# Editing a nanobody against a NusB/RsmB/TIM44 domain-containing protein

The target was a NusB/RsmB/TIM44 domain-containing protein from unclassified Pelagibacteraceae.

Target sequence: MLNLNRNTRLFFFQYIFQREYSTDFELDEFIAKNIKKRPFNKRKLKSLYDSFEINNQMIKNLLSPDVLKKTNKISIFLIYAFFSEFLLDKEKKNILMGEYIKLSKDFLTNDEVKYFNFLLDDIAQKAP

Starting nanobody, numbered sequentially along the chain: QVQLVESGGGVVQPGRSLRLSCAASGFTVSNSPMGWYRQAPGKQRELVARIGGLIGTINYADSVKGRFTISRDNSKNTMYLQMNSLKPEDTAVYYCAARVLVRPSVTKTYWGQGTQVTVSS

Computed backbone of the complex, before any changes:
């Protein structure tokens, strides 16, 4: 089943993860390594990348120190991914929440998904 | 303009400590992946320590684990490397580096000028 938007969101999440663990990680190198693994939308990935790199400090500020410390890292990176896309099109909040919740099920337990859903909703209400 | 300026290097005896500073301008240290690298004469530049910009994940080279501590102070826009129990093999020029978004879809790694650390009797 081909889903360009889901594959693009997955790659974007993986980029965010790898960015945290590497100082020498460049977007173009990431694209080159992944271009043949699955179909994805390069233009969308670059837009998500730009939103993330511009807004990640604001996203970090919306997360409390307790959430950053106590929440599993996968959920935190998924929150950065969701919010980066949400800021590009705030009218699609509910659609995007649904898409990122579906994506999270590949990585999280049912209880972790419930908490992730709570965090997405809480952060989206606090966003400017 | 992005700029990184290292300070705190010097000549010390084995077993002593030094603290390196990397003062940043033109970007915010809390948002950027940053790190310390070193290069001894005739050797390739190697990673010493790094810190992530999102959740603050820290990694050290095996040769410095337990002796060196990376940190940053957002209020001073400065990254630090505390170097304890220094050994002669730590002798090198130390560089700080940061990855910074410079235009849409383009990041660039910026380097400081380097500060010399010499550990000898």
């Amino acid at each position: 089943m081909l889903n360009l938007n889901r594959n693009t969101r997955l790659f974007f999440f993986q980029y965010i993860f790898q960015r945290e663990y590497s100082t020498d990680f460049e977007l173009d190198e990431f694209i080159a390594k992944n271009i043949k693994k699955r179909p994805f939308n390069k233009r969308k990935l670059k837009s998500l990348y730009d939103s993330f790199e511009i807004n990640n400090q604001m996203i970090k500020n919306l997360l409390s120190p307790d959430v950053l410390k106590k929440t599993n890292k996968i959920s935190i990176f998924l929150i950065y991914a969701f919010f980066s896309e949400f800021l590009l099109d705030k009218e699609k909040k509910n659609i995007l929440m649904g898409e990122y919740i579906k994506l999270s099920k590949d990585f999280l337990t049912n209880d972790e998904v419930k908490y992730f859903n709570f965090l997405l909703d809480d952060i989206a209400q606090k966003a400017p | 303009q992005v700029q990184l300026v290292e300070s705190g290097g010097g000549v010390v005896q084995p077993g002593r400590s030094l603290r390196l500073s990397c003062a940043a301008s033109g970007f915010t240290v809390s948002n950027s992946p940053m790190g310390w690298y070193r290069q001894a004469p005739g050797k390739q530049r190697e990673l010493v320590a790094r810190i992530g910009g999102l959740i603050g994940t820290i990694n050290y080279a095996d040769s410095v684990k337990g002796r060196f501590t990376i940190s940053r102070d957002n209020s001073k826009n400065t990254m630090y490397l505390q170097m304890n129990s220094l050994k002669p093999e730590d002798t090198a020029v130390y560089y700080c580096a940061a990855r910074v978004l410079v235009r849409p879809s383009v990041t660039k790694t910026y380097w400081g000028q380097g500060t010399q650390v010499t550990v000898s009797s």

All structures and binding effects here came from computation, not measurement.

## Step 1: R50Q+T109S

In the R50Q+T109S variant, predicted recognition of the target was poorer than in the starting design, which remained the reference. Binder R50 had hydrogen-bonded to the backbone of target E20 and Y21 and rested against Y21 and S22; the shorter glutamine held only Y21. Binder S109 gained a bond to the target's T23 backbone. Losing arginine's reach was a plausible cause, though neither edit was tested alone.

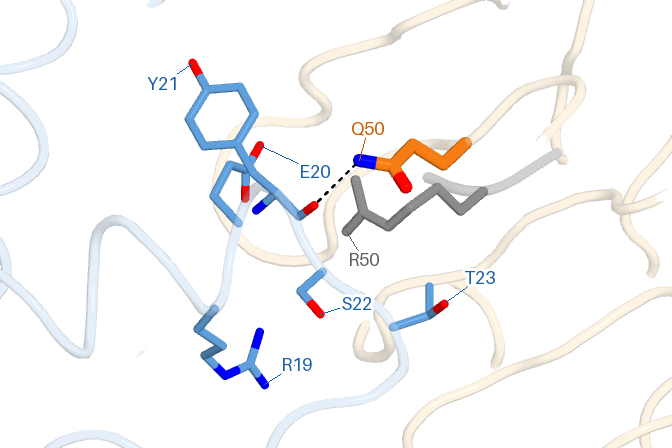
R50Q, with the old side chain gray, the new one orange and target R19, E20, Y21, S22 and T23 blue. Here and below, any dashes link polar atoms that lie close in one sampled model; the discussion ignores those that don't recur across predictions.

## Step 2: G53N

Predicted affinity for G53N was essentially unaltered, and the edit was not kept. In CDR2, asparagine preserved glycine's backbone hydrogen bonds to target E20 and K60 and added side-chain bonds to R19 and N56. Binder N31 lost its own bond to R19, perhaps offsetting the gain.

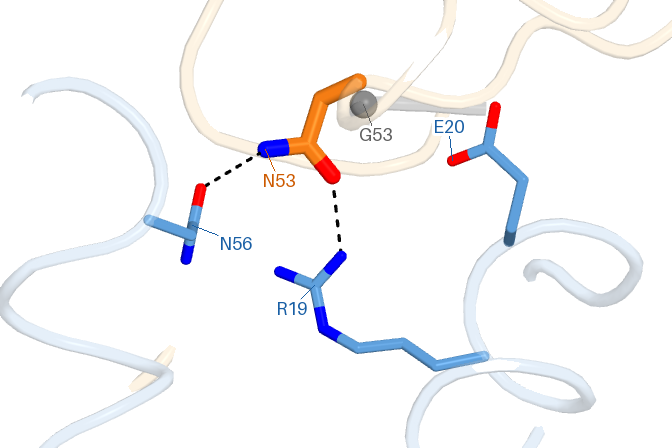
G53N beside target R19, E20 and N56.

## Step 3: T57S

Judged against the reference, the T57S variant's modelled hold was neither firmer nor looser, so threonine stayed. Both residues hydrogen-bonded to target E20 and lay against E20 and Y21, suggesting that threonine's methyl group contributed little.

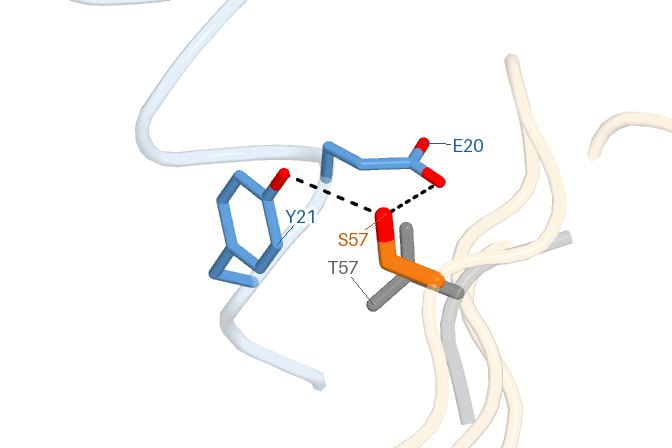
T57S with target E20 and Y21.

## Step 4: G53E+N59Y

With G53E+N59Y, computed binding was diminished, and the pair was dropped. The glutamate formed a salt bridge with target R19 but sat near the like charge of target E53, while binder N31 and P33 let go of R19. Binder N59 had only grazed target Y21, and tyrosine found no lasting contact.

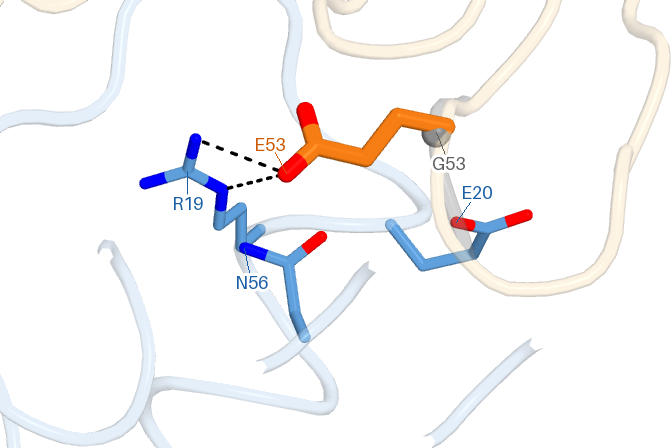
G53E near target R19, E20 and N56.

## Step 5: V106K

In the V106K variant, predicted recognition was intact but no better, leaving the reference unchanged. Valine and lysine alike merely brushed target Y49, so this CDR3 side chain seemed peripheral.

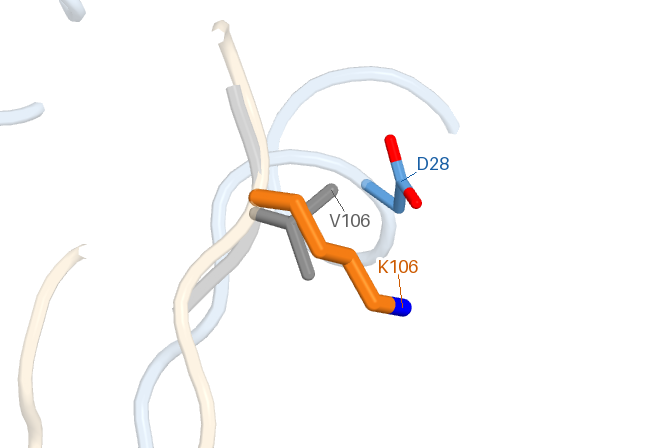
V106K with target D28.

## Step 6: G53L+I55V

Predicted affinity for G53L+I55V was severely compromised, and both edits were discarded. Binder G53 had bonded through its backbone to target E20 and K60, and binder I55 had nestled against target E20, K73 and F77. The variant could not be placed reliably on the target, leaving no new contacts to interpret.

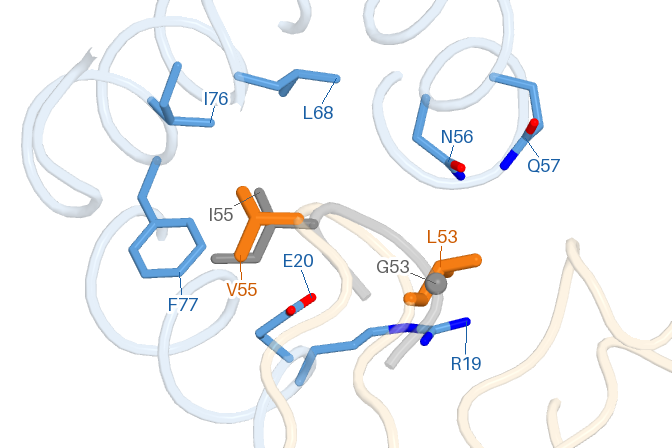
G53L+I55V among target R19, E20, N56, I76 and F77.

## Step 7: G53K

Against the reference, the G53K variant's modelled hold was far looser, and glycine stayed. Again no trustworthy binding arrangement emerged, this time from a single edit. Possibly a long, positive side chain could not fit near target R19 and K60 without disturbing the loop's backbone bonds.

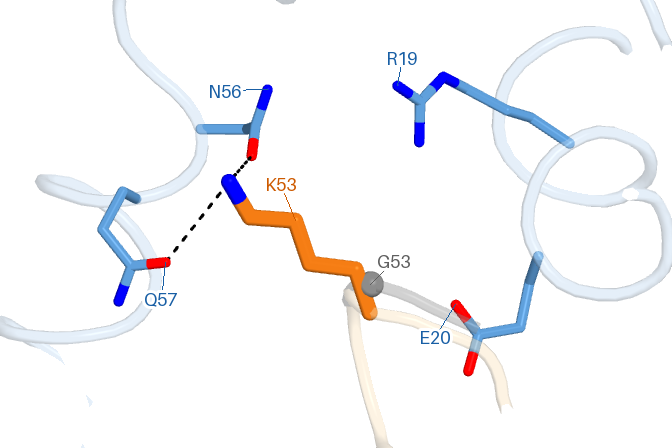
G53K beside target R19, E20, N56 and Q57.

## Step 8: L101Y

With L101Y, computed binding was greatly enhanced, and this variant became the reference. The CDR3 leucine had leaned only on target E53. Tyrosine spread across target Y49, D50, E53 and I54 and hydrogen-bonded to D50. A broad ring with a polar tip apparently suited this partly acidic helix face, outweighing the loss of binder S105's side-chain bond to D50.

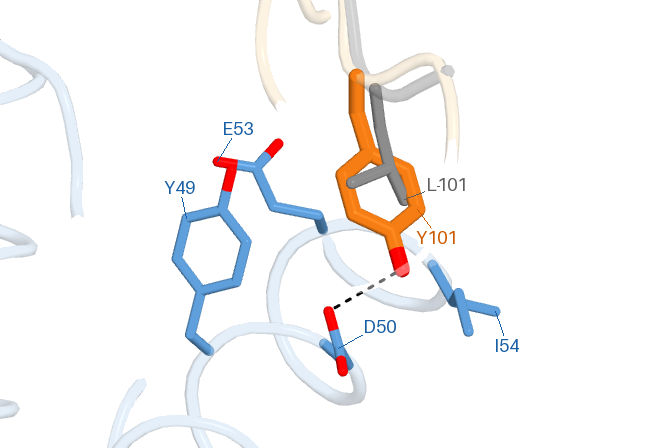
L101Y against target Y49, D50, E53 and I54.

## Step 9: G53N+T107S

In the G53N+T107S variant, predicted recognition was better, and both edits joined L101Y in the reference. Asparagine again reached target R19 and N56, and it restored a backbone bond to K60. Binder S107 kept threonine's hydrogen bond to target Y49 and added one through its backbone. G53N had been neutral earlier, so the gain could have reflected T107S, the pairing or the presence of Y101.

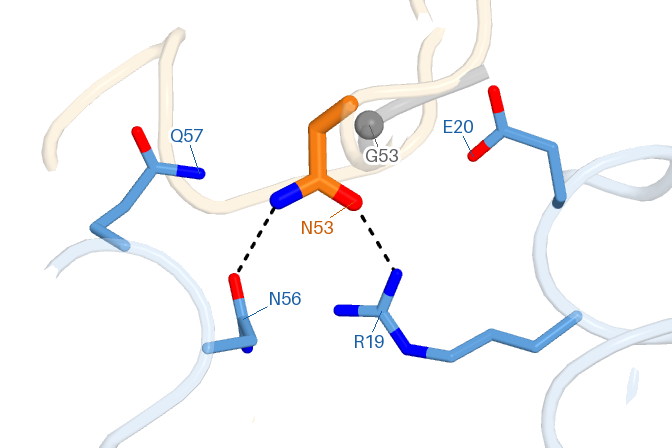
G53N with target R19, E20, N56 and Q57.

## Step 10: G35Y+G52I

Predicted affinity for G35Y+G52I was compromised, and neither edit was retained. Where the glycines had made scant contact, tyrosine met target T23 and isoleucine met target E20 and Y21. However, binder N53 lost its bonds to target R19 and N56, and binder N31 its bond to R19. The added bulk may have displaced these neighbours.

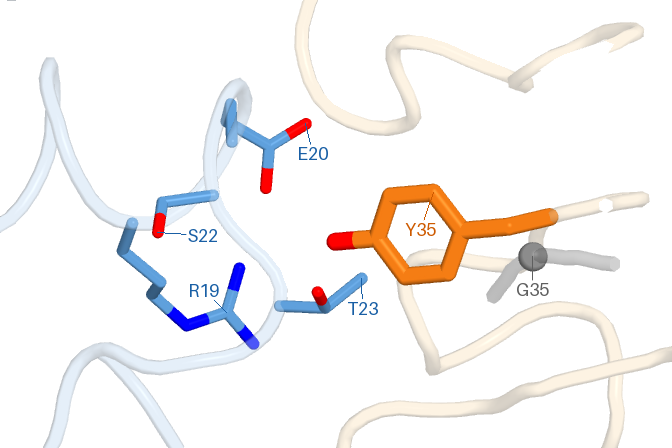
G35Y near target R19, E20, S22 and T23.

## Step 11: N53H+L54I

Compared with the reference, the N53H+L54I variant's modelled hold was looser, and it was set aside. Histidine lay against target R19 and F52 but lacked asparagine's side-chain bonds to R19 and N56. At binder position 54, isoleucine kept the aromatic contacts but lost leucine's packing with target N56 and its backbone bond to Y80. Either edit could have been responsible.

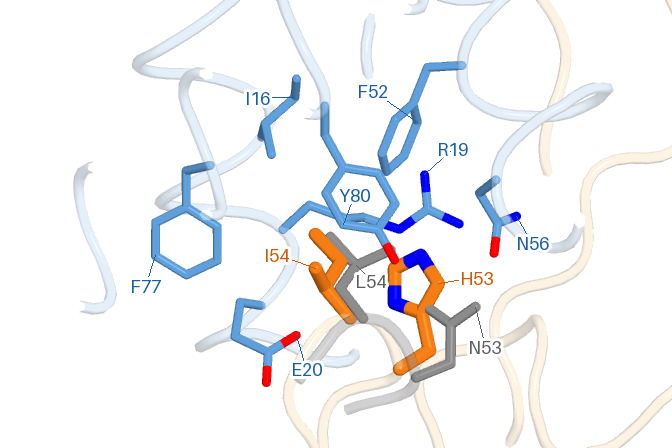
N53H+L54I among target R19, E20, F52, N56, F77 and Y80.

## Step 12: G56D+T57S

With G56D+T57S, computed binding was enhanced, and both edits entered the reference. Aspartate kept glycine's backbone bond to target E20 and added a salt bridge to target K60, while serine reproduced threonine's contacts. Since T57S alone had been neutral, the salt bridge was the likelier explanation, although G56D was never isolated.

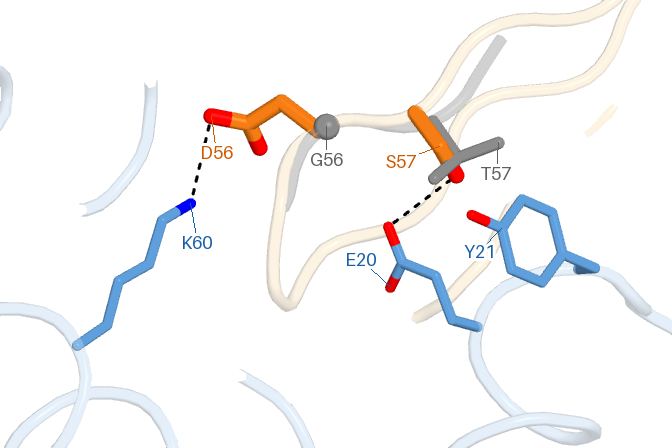
G56D+T57S with target E20, Y21 and K60.

## Step 13: S105D

In the S105D variant, predicted recognition was poorer, so serine stayed. It had touched target K46 and hydrogen-bonded to target D50 through both backbone and side chain. Aspartate gave up those contacts and placed a negative charge near D50, which probably repelled it.

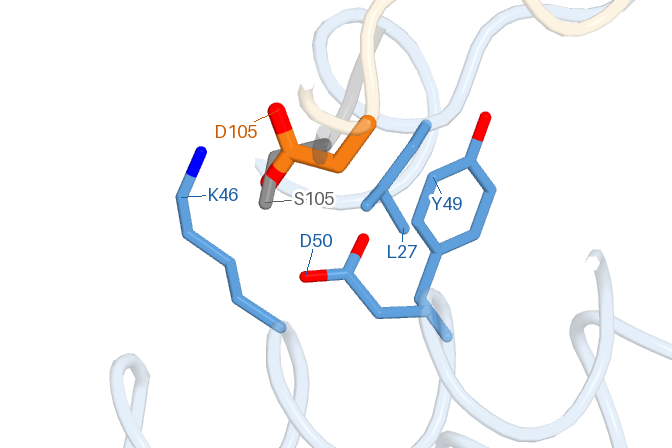
S105D near target K46, Y49 and D50.

## Step 14: I55E

Predicted affinity for I55E was compromised, and the edit was dropped. Glutamate still lay against target K73, I76 and F77, even adding a salt bridge to K73 and a hydrogen bond to Y21. But its charge came close to target E20, which lost its hydrogen bonds to binder D56 and S57. That network seemed worth more than the new ion pair.

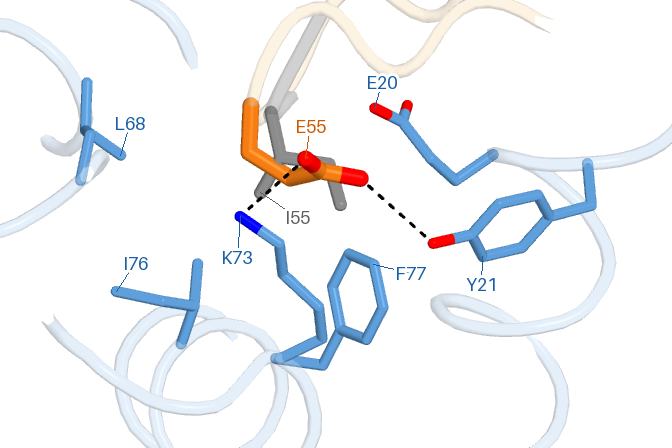
I55E among target E20, Y21, K73, I76 and F77.

## Step 15: S57Y

Judged against the reference, the S57Y variant's modelled hold was about the same, and serine was retained. Tyrosine lost the side-chain bond to target E20 but preserved the backbone bond and the packing with E20 and Y21. The serine hydroxyl thus looked replaceable.

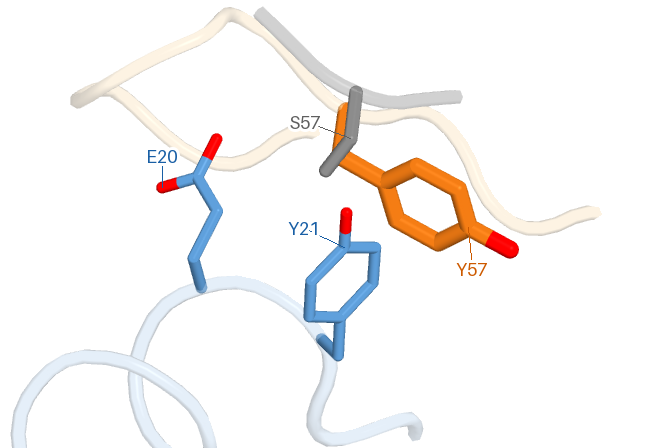
S57Y beside target E20 and Y21.

## Step 16: N53S

With N53S, computed binding appeared unaffected, and the reference kept asparagine. Serine maintained the bond to target R19 and the backbone bonds to E20, Q57 and K60. Only the link to target N56 disappeared, suggesting that it mattered little.

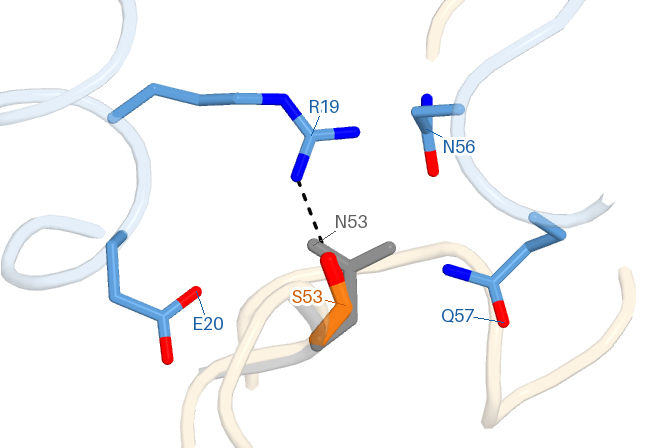
N53S with target R19, E20, N56 and Q57.

## Step 17: G35A+I55F

In the G35A+I55F variant, predicted recognition was poorer, and the reference stood. Binder G35 had skimmed target T23, and alanine made no stable contact. Phenylalanine lost isoleucine's contact with target I76, and binder positions 55 and 56 both lost their backbone bonds to target E20. The ring may have shifted the loop, though G35A could also have contributed.

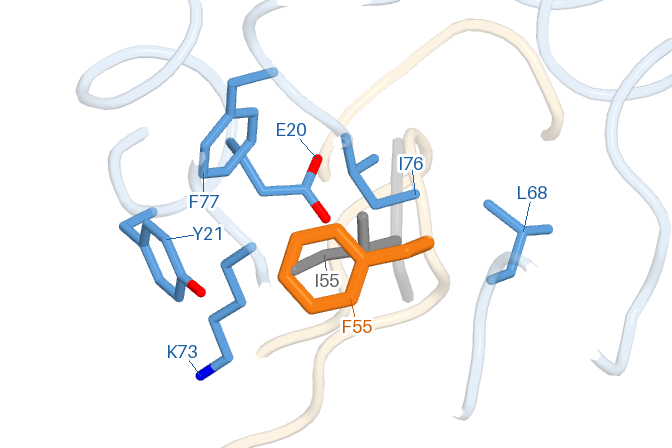
I55F among target E20, K73, I76 and F77.

## Step 18: S107P

Predicted affinity for S107P was severely compromised, and the edit was rejected. Serine had bonded to target Y49 through backbone and side chain; proline, with neither an amide hydrogen nor a hydroxyl, merely rested against it. Binder R99 also lost its links to target Y15 and E53 while pairing with E26, hinting at a wider CDR3 rearrangement.

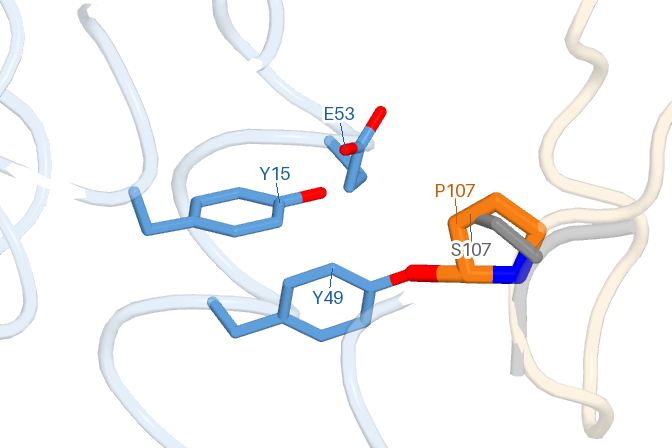
S107P near target Y15, Y49 and E53.

## The final design: G53N+G56D+T57S+L101Y+T107S

The reference from step 12 was the best design, predicted to bind far better than the start, with a confidently modelled interface.

Final sequence: QVQLVESGGGVVQPGRSLRLSCAASGFTVSNSPMGWYRQAPGKQRELVARIGNLIDSINYADSVKGRFTISRDNSKNTMYLQMNSLKPEDTAVYYCAARVYVRPSVSKTYWGQGTQVTVSS

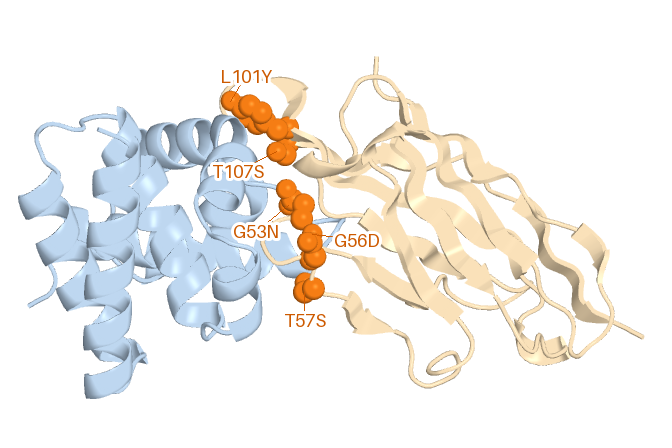
The final complex, with the target pale blue, the binder pale orange and the side chains that differ from the start as orange spheres.

## What the predictions favored

In CDR3, the clearest gain came from tyrosine at binder position 101, covering the target helix from Y49 to I54. Nearby, the predictions favored small hydrogen-bond donors: serine at 105 for target D50, and serine at 107 for target Y49.

In CDR2, they favored preserving the backbone bonds from binder positions 53 to 57 to target E20. That went with glycine, serine or asparagine at 53, leucine at 54 against target F52, F77 and Y80, and isoleucine at 55 against target K73, I76 and F77. The best design also had aspartate at 56 facing target K60 and arginine at 50 reaching the target backbone. Binder positions 57 and 106 tolerated the replacements tried.

The predictions disfavored lysine at binder position 53, acids at 55 or 105, and proline at 107. Other large residues at 53 and added bulk at 35, 52 or 55 also fared poorly, though only in paired edits. New contacts generally did not pay when they cost the existing hydrogen bonds around target R19 and E20.